# Changes to a minibinder against chloroplastic exonuclease V

Target, chloroplastic exonuclease V from Pentapetalae (possibly a single domain): MPENGSDRNPILVDTKTRVRDTLPAEPQSRNGRLQLMCYKYLWDTLVANSFPSGQFFDFFSLNRSYMLSKDIRERTASSGFPAKTLDDVIQYYINTCSMLPTSHDRLLLRYELQKDQSVLGEDEFAYDPDWLKRQIQSNLEFWLGEREASYTPQEERWKCRHCQFASICSGNPFPNIPRGSSSSSDHSSSSS

Starting binder: MKKYELPLVARDEDGEVSLKITLYENDDGEWFVEMFVKPPKSKTISLELIIIDEDGNEFTFSFS

The predicted pose of the binder on its target:
């Protein structure tokens, strides 16, 4: 574990597995950067004790006042982690994570060949929060029907399907849409 | 190489991991965070949260 200090911030890495020995082209590479910047936002929010627990509970349709089972309440009461409700569990996790530093602003996408795990390439880039905000806003406007349909809708829609953190990053009003990554044989989803 | 998994893991009703965070240090002393996040694939969302305290005790919380 890195020390809780000012001079060592972990670098966020997302490793994507590819079947072919080629690097992704635009826009696929752009979506990978977007996803990793979402991960940085979430990590920094988590360790800053600012995790959006209300949005988390809403997304999963969980009742934060849900009473834990008697066995769990008794086990936690006798530990350093006393908990009665689901909210207590989440607060314990958030407090534990607050001992970790924010991540480095430099982000790393690593592409590996599925066959032998060899590194096909790496894409190192800087966190750009203004760019991230614009991407999230653009996707929200598309889904809300506020943008003109001058773009091919399929091109914009697949961007929303690839951003697993849209609901956390922007308070995404999208219904829970099944993402293709969970039902596809796409190997990159298991490595990200 | 030193490796640390944060004490929260989420699994769907099929046991597939949908959230996992790994923190590790390479031999050169650089620290990395790798996040795995996949939306649960389920007609009925089921979430299993696992918390490990400082003493190594596991607490599993199942929701459906």

All structures and binding effects here are computed estimates, and none has been tested experimentally.

1. Q: Would Tyr4→Leu, Pro7→Leu, Asp27→Lys and Val37→Gly make the starting design bind any differently? A: Yes, predicted binding is weaker, so the start remains the working design. Originally, Pro7 rests on target Tyr93, while Val37 touches target Tyr39 and hydrogen-bonds through its backbone to target Gln164. The candidate cannot be placed reliably. Glycine may remove packing and loosen the strand, though no change is tested alone.

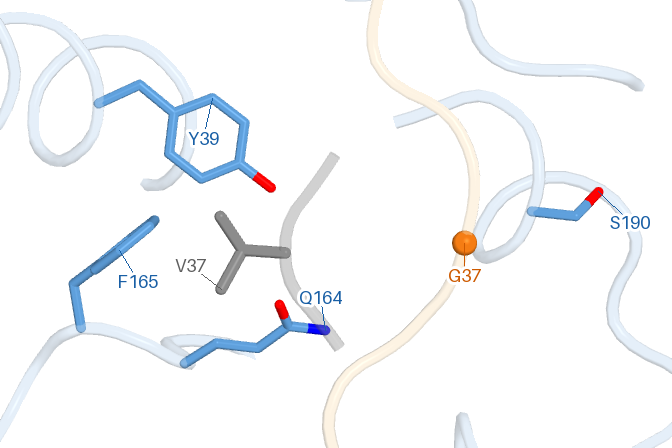
Val37→Gly overlaid on the earlier pose, with the old side chain gray, the new residue orange, and target residues including Tyr39 and Gln164 blue. Only one of the repeated predictions is pictured each time, with dashes for its possible hydrogen bonds; the text counts only contacts that most of the models share.

2. Q: Is the candidate with Leu8→Gly and Val33→Leu worth pursuing for binding? A: No, it is predicted to bind worse, with no dependable placement. In the working design, Leu8 touches target Tyr93. Val33 pairs its backbone with target Ile11 and Val13 and nestles against target Pro10, Leu12 and Trp43. Leucine might crowd that site, or glycine might weaken the first strand.

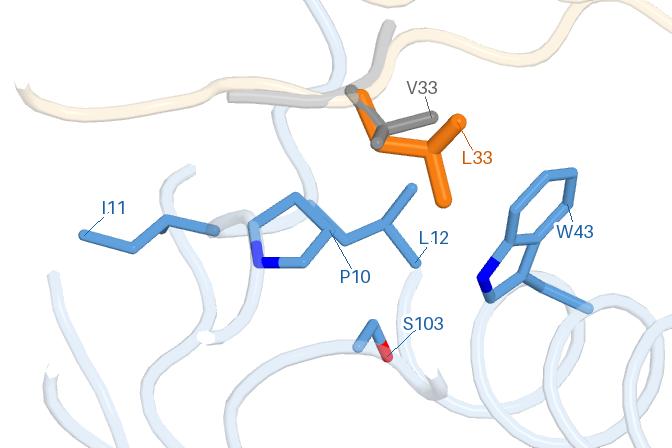
Val33→Leu beside target Pro10, Leu12 and Trp43.

3. Q: Do Tyr4→Phe, Phe32→Glu, Ile51→Phe and Glu54→Ser damage binding? A: They do; predicted binding suffers, and the new contacts are uncertain. Beforehand, Phe32 covers target Ile11 and Val13, and Ile51 meets target Phe81 and Tyr92. A charge on the first nonpolar patch or extra bulk at the second could be responsible.

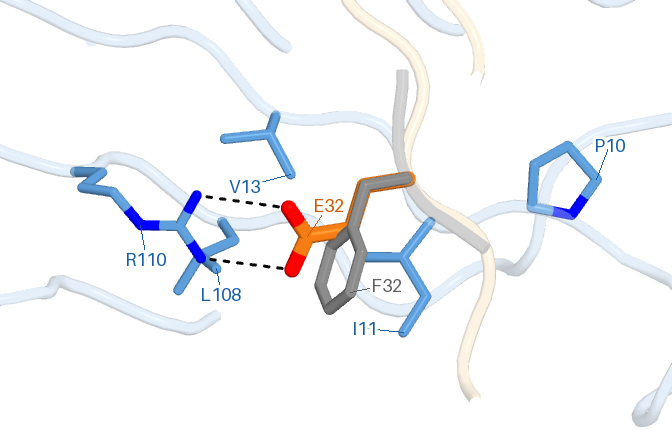
Phe32→Glu near target Ile11, Val13 and Arg110.

4. Q: If Tyr4→Leu and Glu58→Val go into the binder, is the complex more or less stable? A: Less stable, by prediction, and its arrangement is unresolved. Tyr4 has no lasting target contact to lose, and Glu58 bonds to target Arg75 through its backbone, as valine also could. The contacts do not explain this result.

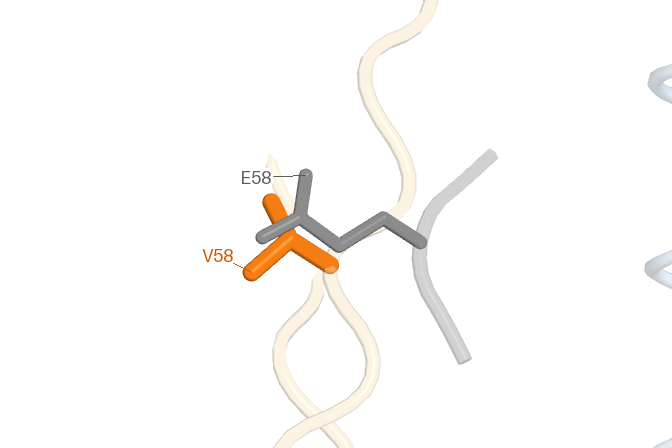
Glu58→Val, with no target residue close enough to show.

5. Q: Would Ala10→Phe, Ile21→Met, Val37→Leu and Ser64→Lys alter binding? A: Yes, predicted binding is stronger, and this becomes the working design. Met21 keeps isoleucine's contact with target Trp43 and also reaches target Leu46 and Tyr93. Leu37 still lies against target Tyr39, which replaces Gln164 as its backbone hydrogen-bond partner. Phe10 newly grazes target Phe56, while position 64 stays free. Binder Lys43 and Ile45 gain contacts with target Phe59 and Phe60, respectively. Larger nonpolar side chains plausibly fill this aromatic surface better, though none earns sole credit.

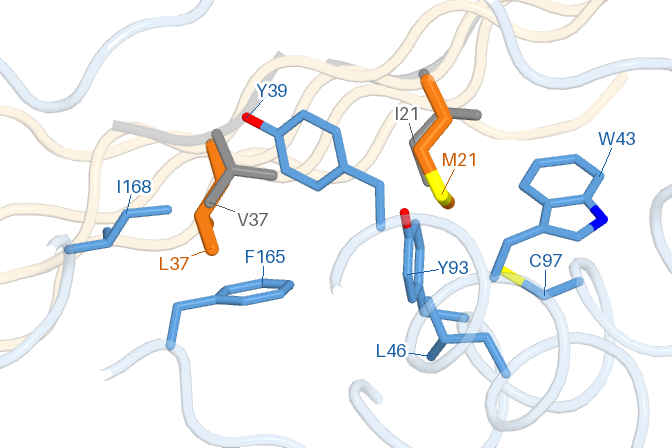
Val37→Leu and Ile21→Met among target Tyr39, Trp43, Leu46 and Tyr93.

6. Q: Is the candidate with Leu6→Ile and Phe59→Thr worth pursuing? A: Not for binding; the prediction is about unchanged, and it is not kept. As the binder shifts, position 6 trades contact with target Leu100 and a backbone bond to Tyr93 for packing against target Trp43 and Tyr93. Thr59 only brushes target Arg75, whereas phenylalanine covers target Arg75, Thr76 and Phe81. Gains elsewhere, such as binder Leu49 meeting target Phe81, may offset the losses.

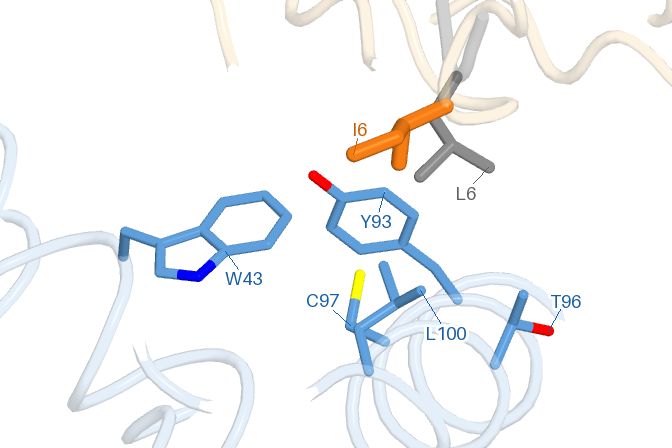
Leu6→Ile beside target Trp43, Tyr93 and Leu100.

7. Q: Do Trp31→Asn, Phe36→Leu and Lys38→Asp harm binding? A: They do; predicted binding suffers badly, and no reliable complex emerges. In the working design, Trp31 lies against target Met1, Pro2 and Pro10 and pairs backbones with target Ile11. Phe36 only skims target Tyr39 and Lys38 is unengaged, so losing tryptophan's broad ring seems the likeliest cause.

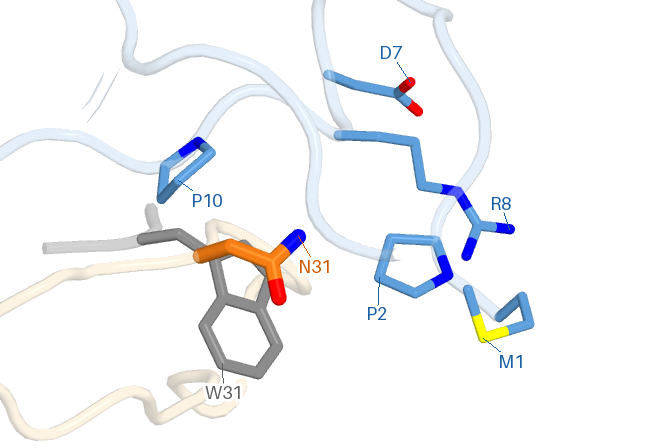
Trp31→Asn near target Met1, Pro2 and Pro10.

8. Q: With Phe32→Leu, Lys43→Leu and Phe63→Val, would the complex be more or less stable? A: It is predicted to be much less stable, with the binder's position in doubt. Before the changes, Phe32 touches target Ile11 and Val13, Lys43 target Phe59, and Phe63 target Tyr66 and Leu86. Nonpolar character alone may not suffice at position 32, but the accompanying changes leave that open.

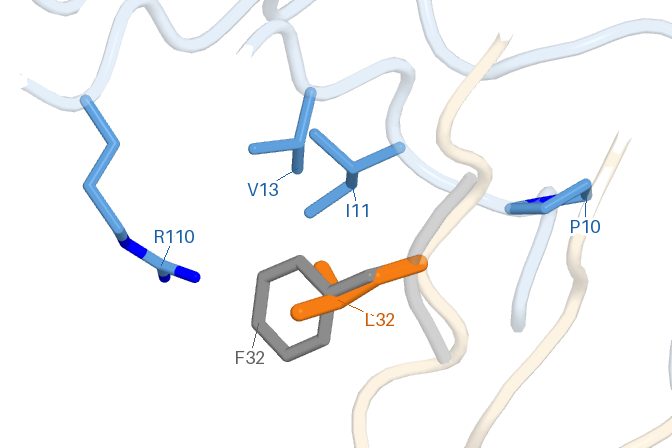
Phe32→Leu beside target Ile11 and Val13.

9. Q: Would Phe32→Asp and Phe36→Glu leave binding any different from the working design's? A: Yes, it is computed to be far weaker, without a trustworthy placement. Acids replace the ring covering target Ile11 and Val13 and the ring skimming target Tyr39. Burying charge is costly, which probably matters most at position 32.

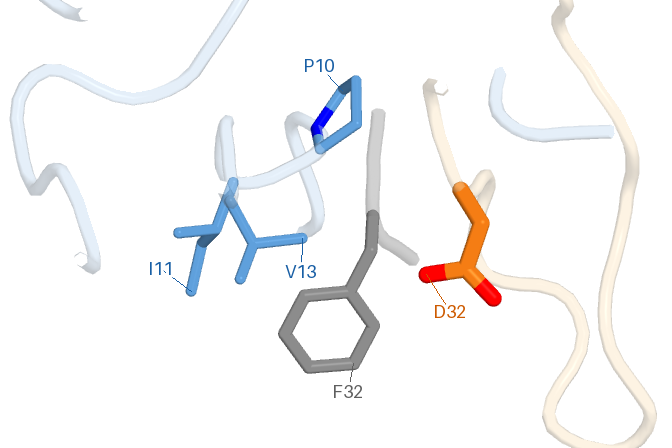
Phe32→Asp overlaid on the earlier pose, near target Pro10, Ile11 and Val13.

10. Q: Are Glu25→Gln and Phe32→Thr worth pursuing for binding? A: No, predicted binding is far worse, and the new contacts cannot be established. Glu25 has no regular target partner, which points toward position 32. Threonine suits strands but may be too small and polar to cover target Ile11 and Val13 as phenylalanine does.

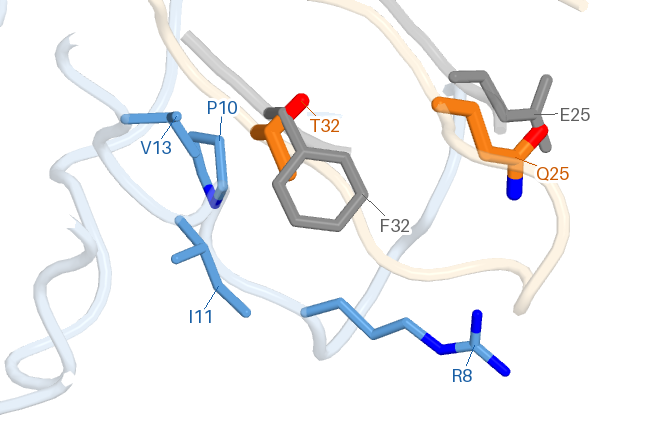
Phe32→Thr and Glu25→Gln with target Arg8, Pro10, Ile11 and Val13.

11. Q: Do Glu34→Asp, Phe36→His and Glu58→Phe damage binding? A: They do; modeled binding falls sharply, leaving no clear bound arrangement. In the working design, Glu34 leans on target Val13, Phe36 grazes target Tyr39, and Glu58's backbone bonds to target Arg75. Aspartate's shorter reach and poor fit in strands may contribute, but these modest contacts hardly explain so large a drop.

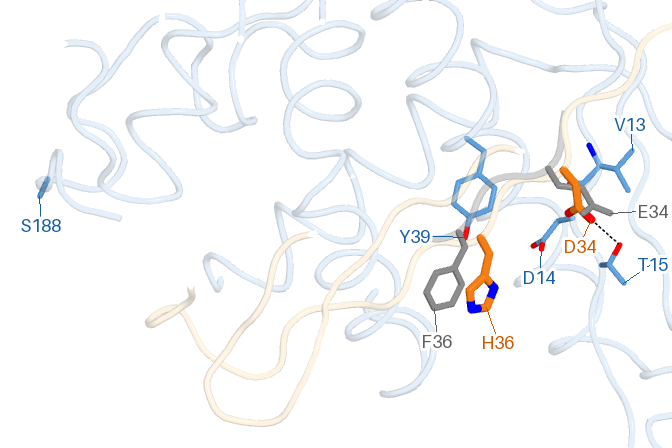
Glu34→Asp and Phe36→His near target Val13, Thr15 and Tyr39.

12. Q: If Pro7→Ile, Val17→Ser and Thr44→Pro go in, is the complex more or less stable? A: More stable, by prediction, and all three are carried forward. Unlike threonine, Pro44 rests on target Phe60. Position 7 loses its faint touch on target Tyr93, and position 17 remains unengaged. The binder shifts, seating Leu6 against target Tyr93, Thr96 and Cys97, while Met35 leaves target Leu12, Lys43 target Phe59, and Ile45 target Phe60. Proline may stiffen its loop against the aromatic ring, though the shift could matter as much.

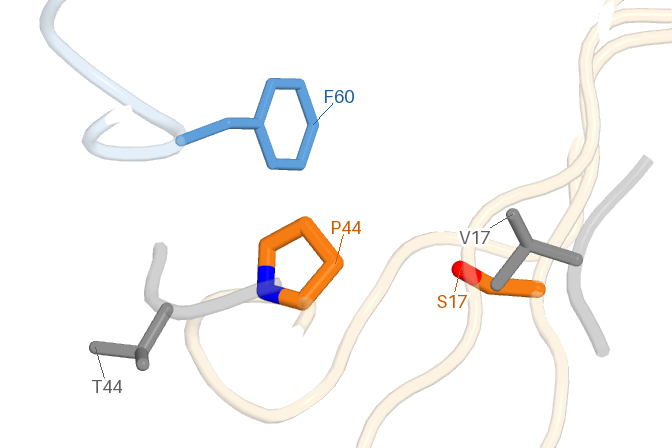
Thr44→Pro and Val17→Ser with target Phe60, the earlier binder overlaid on the new pose.

13. Q: Would Phe32→Met, Met35→Gln, Lys43→Asn and Glu58→Asp make any difference to binding? A: Yes, predicted binding is much weaker, with no reliable fit. Beforehand, Met35 sits among target Tyr39, Leu42 and Trp43, Phe32 covers target Ile11 and Val13, and Lys43 touches target Ser61. A polar amide at position 35 and the missing ring at 32 are both plausible causes.

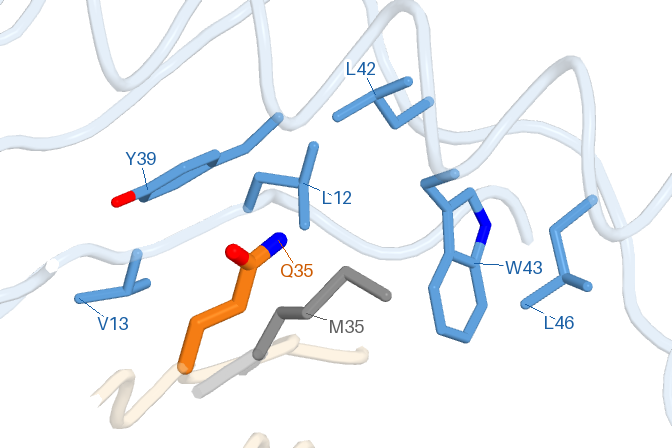
Met35→Gln among target Tyr39, Leu42 and Trp43.

14. Q: Is the candidate with Met35→Arg, Phe36→His, Leu47→Pro and Glu54→Asp worth pursuing? A: No, it is expected to bind far worse, and its placement is uncertain. Arginine would bring charge to methionine's site by target Tyr39, Leu42 and Trp43. Proline replaces a leucine touching target Phe56 and may disrupt that strand's backbone bonding. Phe36 and Glu54 have only faint target contacts to lose.

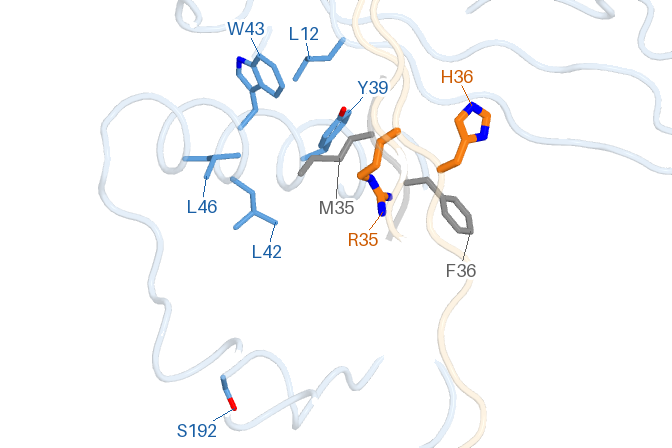
Met35→Arg and Phe36→His near target Tyr39, Leu42 and Trp43.

15. Q: Do Leu6→Ile and Phe63→Asp harm binding? A: They do not; predicted binding improves, and both join the working design. Ile6 keeps leucine's contacts with target Tyr93, Thr96, Cys97 and Leu100. Asp63 retains target Tyr66 and Leu86 but gives up Leu62, and binder Lys64 loses a backbone bond to target Tyr66. Meanwhile, binder Leu47 gains target Leu62 and Leu86, and binder Leu49 gains target Tyr92. The benefit may therefore come indirectly, through repacking.

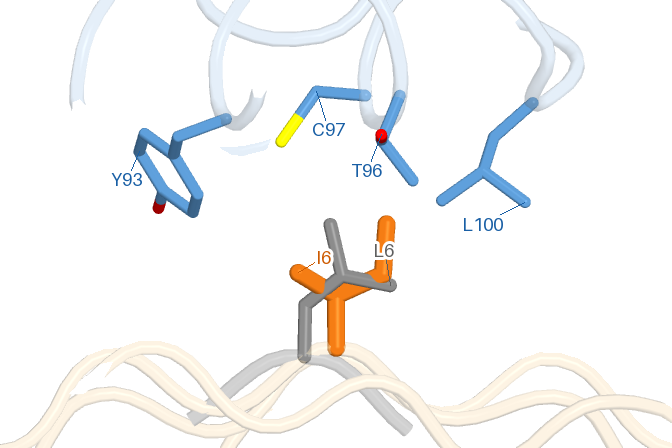
Leu6→Ile beside target Tyr93, Thr96, Cys97 and Leu100.

16. Q: With Glu16→Val, Ile45→Lys, Ile52→Thr and Thr60→Ile, would the complex be more or less stable? A: It is predicted to be more stable, and the changes are kept. All four lie in strands, and none consistently touches the target before or after, so direct contacts do not explain the gain.

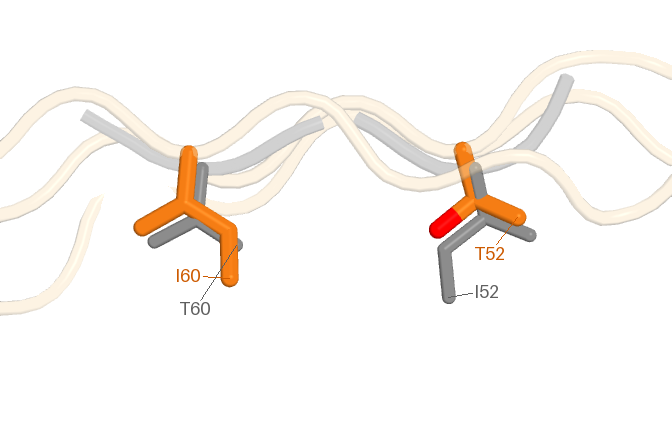
Thr60→Ile and Ile52→Thr, with no target residue near enough to draw.

Candidate 16 is the best overall, with far better predicted binding than the start: MKKYEIILVFRDEDGVSSLKMTLYENDDGEWFVEMFLKPPKSKPKSLELIITDEDGNEFIFSDK

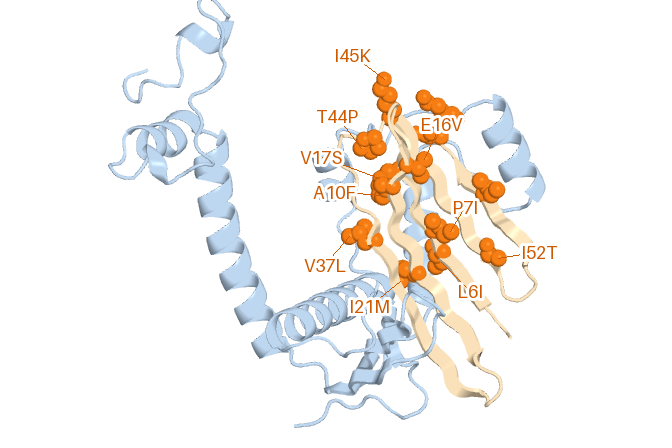
The final complex, with the target pale blue, the binder pale orange, and side chains that differ from the start as orange spheres.

The predictions favor a binder strand that pairs with target Ile11 and Val13 through the backbones of Trp31 and Val33. Its preferred side chains appear to be broad rings at 31 and 32, compact valine at 33, and nonpolar methionine at 35, facing target Tyr39, Leu42 and Trp43. Binder Leu37 adds a backbone bond to that tyrosine.

They also favor wide nonpolar coverage of the target's helices. Binder Ile6, Leu8 and Leu49 gather around target Tyr93, and the long Met21 reaches target Trp43 and Leu46. Binder Phe10, Pro40, Pro44 and Leu47 cover the target's Phe56 and Phe60 patch, while binder Phe61 meets target Phe81, Val89 and Tyr92.

The predictions argue against replacing binder Phe32, shrinking Trp31, making position 35 polar or charged, or introducing glycine or proline at contacting strand positions, although each of these appears only alongside other changes. Charge seems better tolerated in the binder's loops, as at Lys43, Asp63 and Lys64.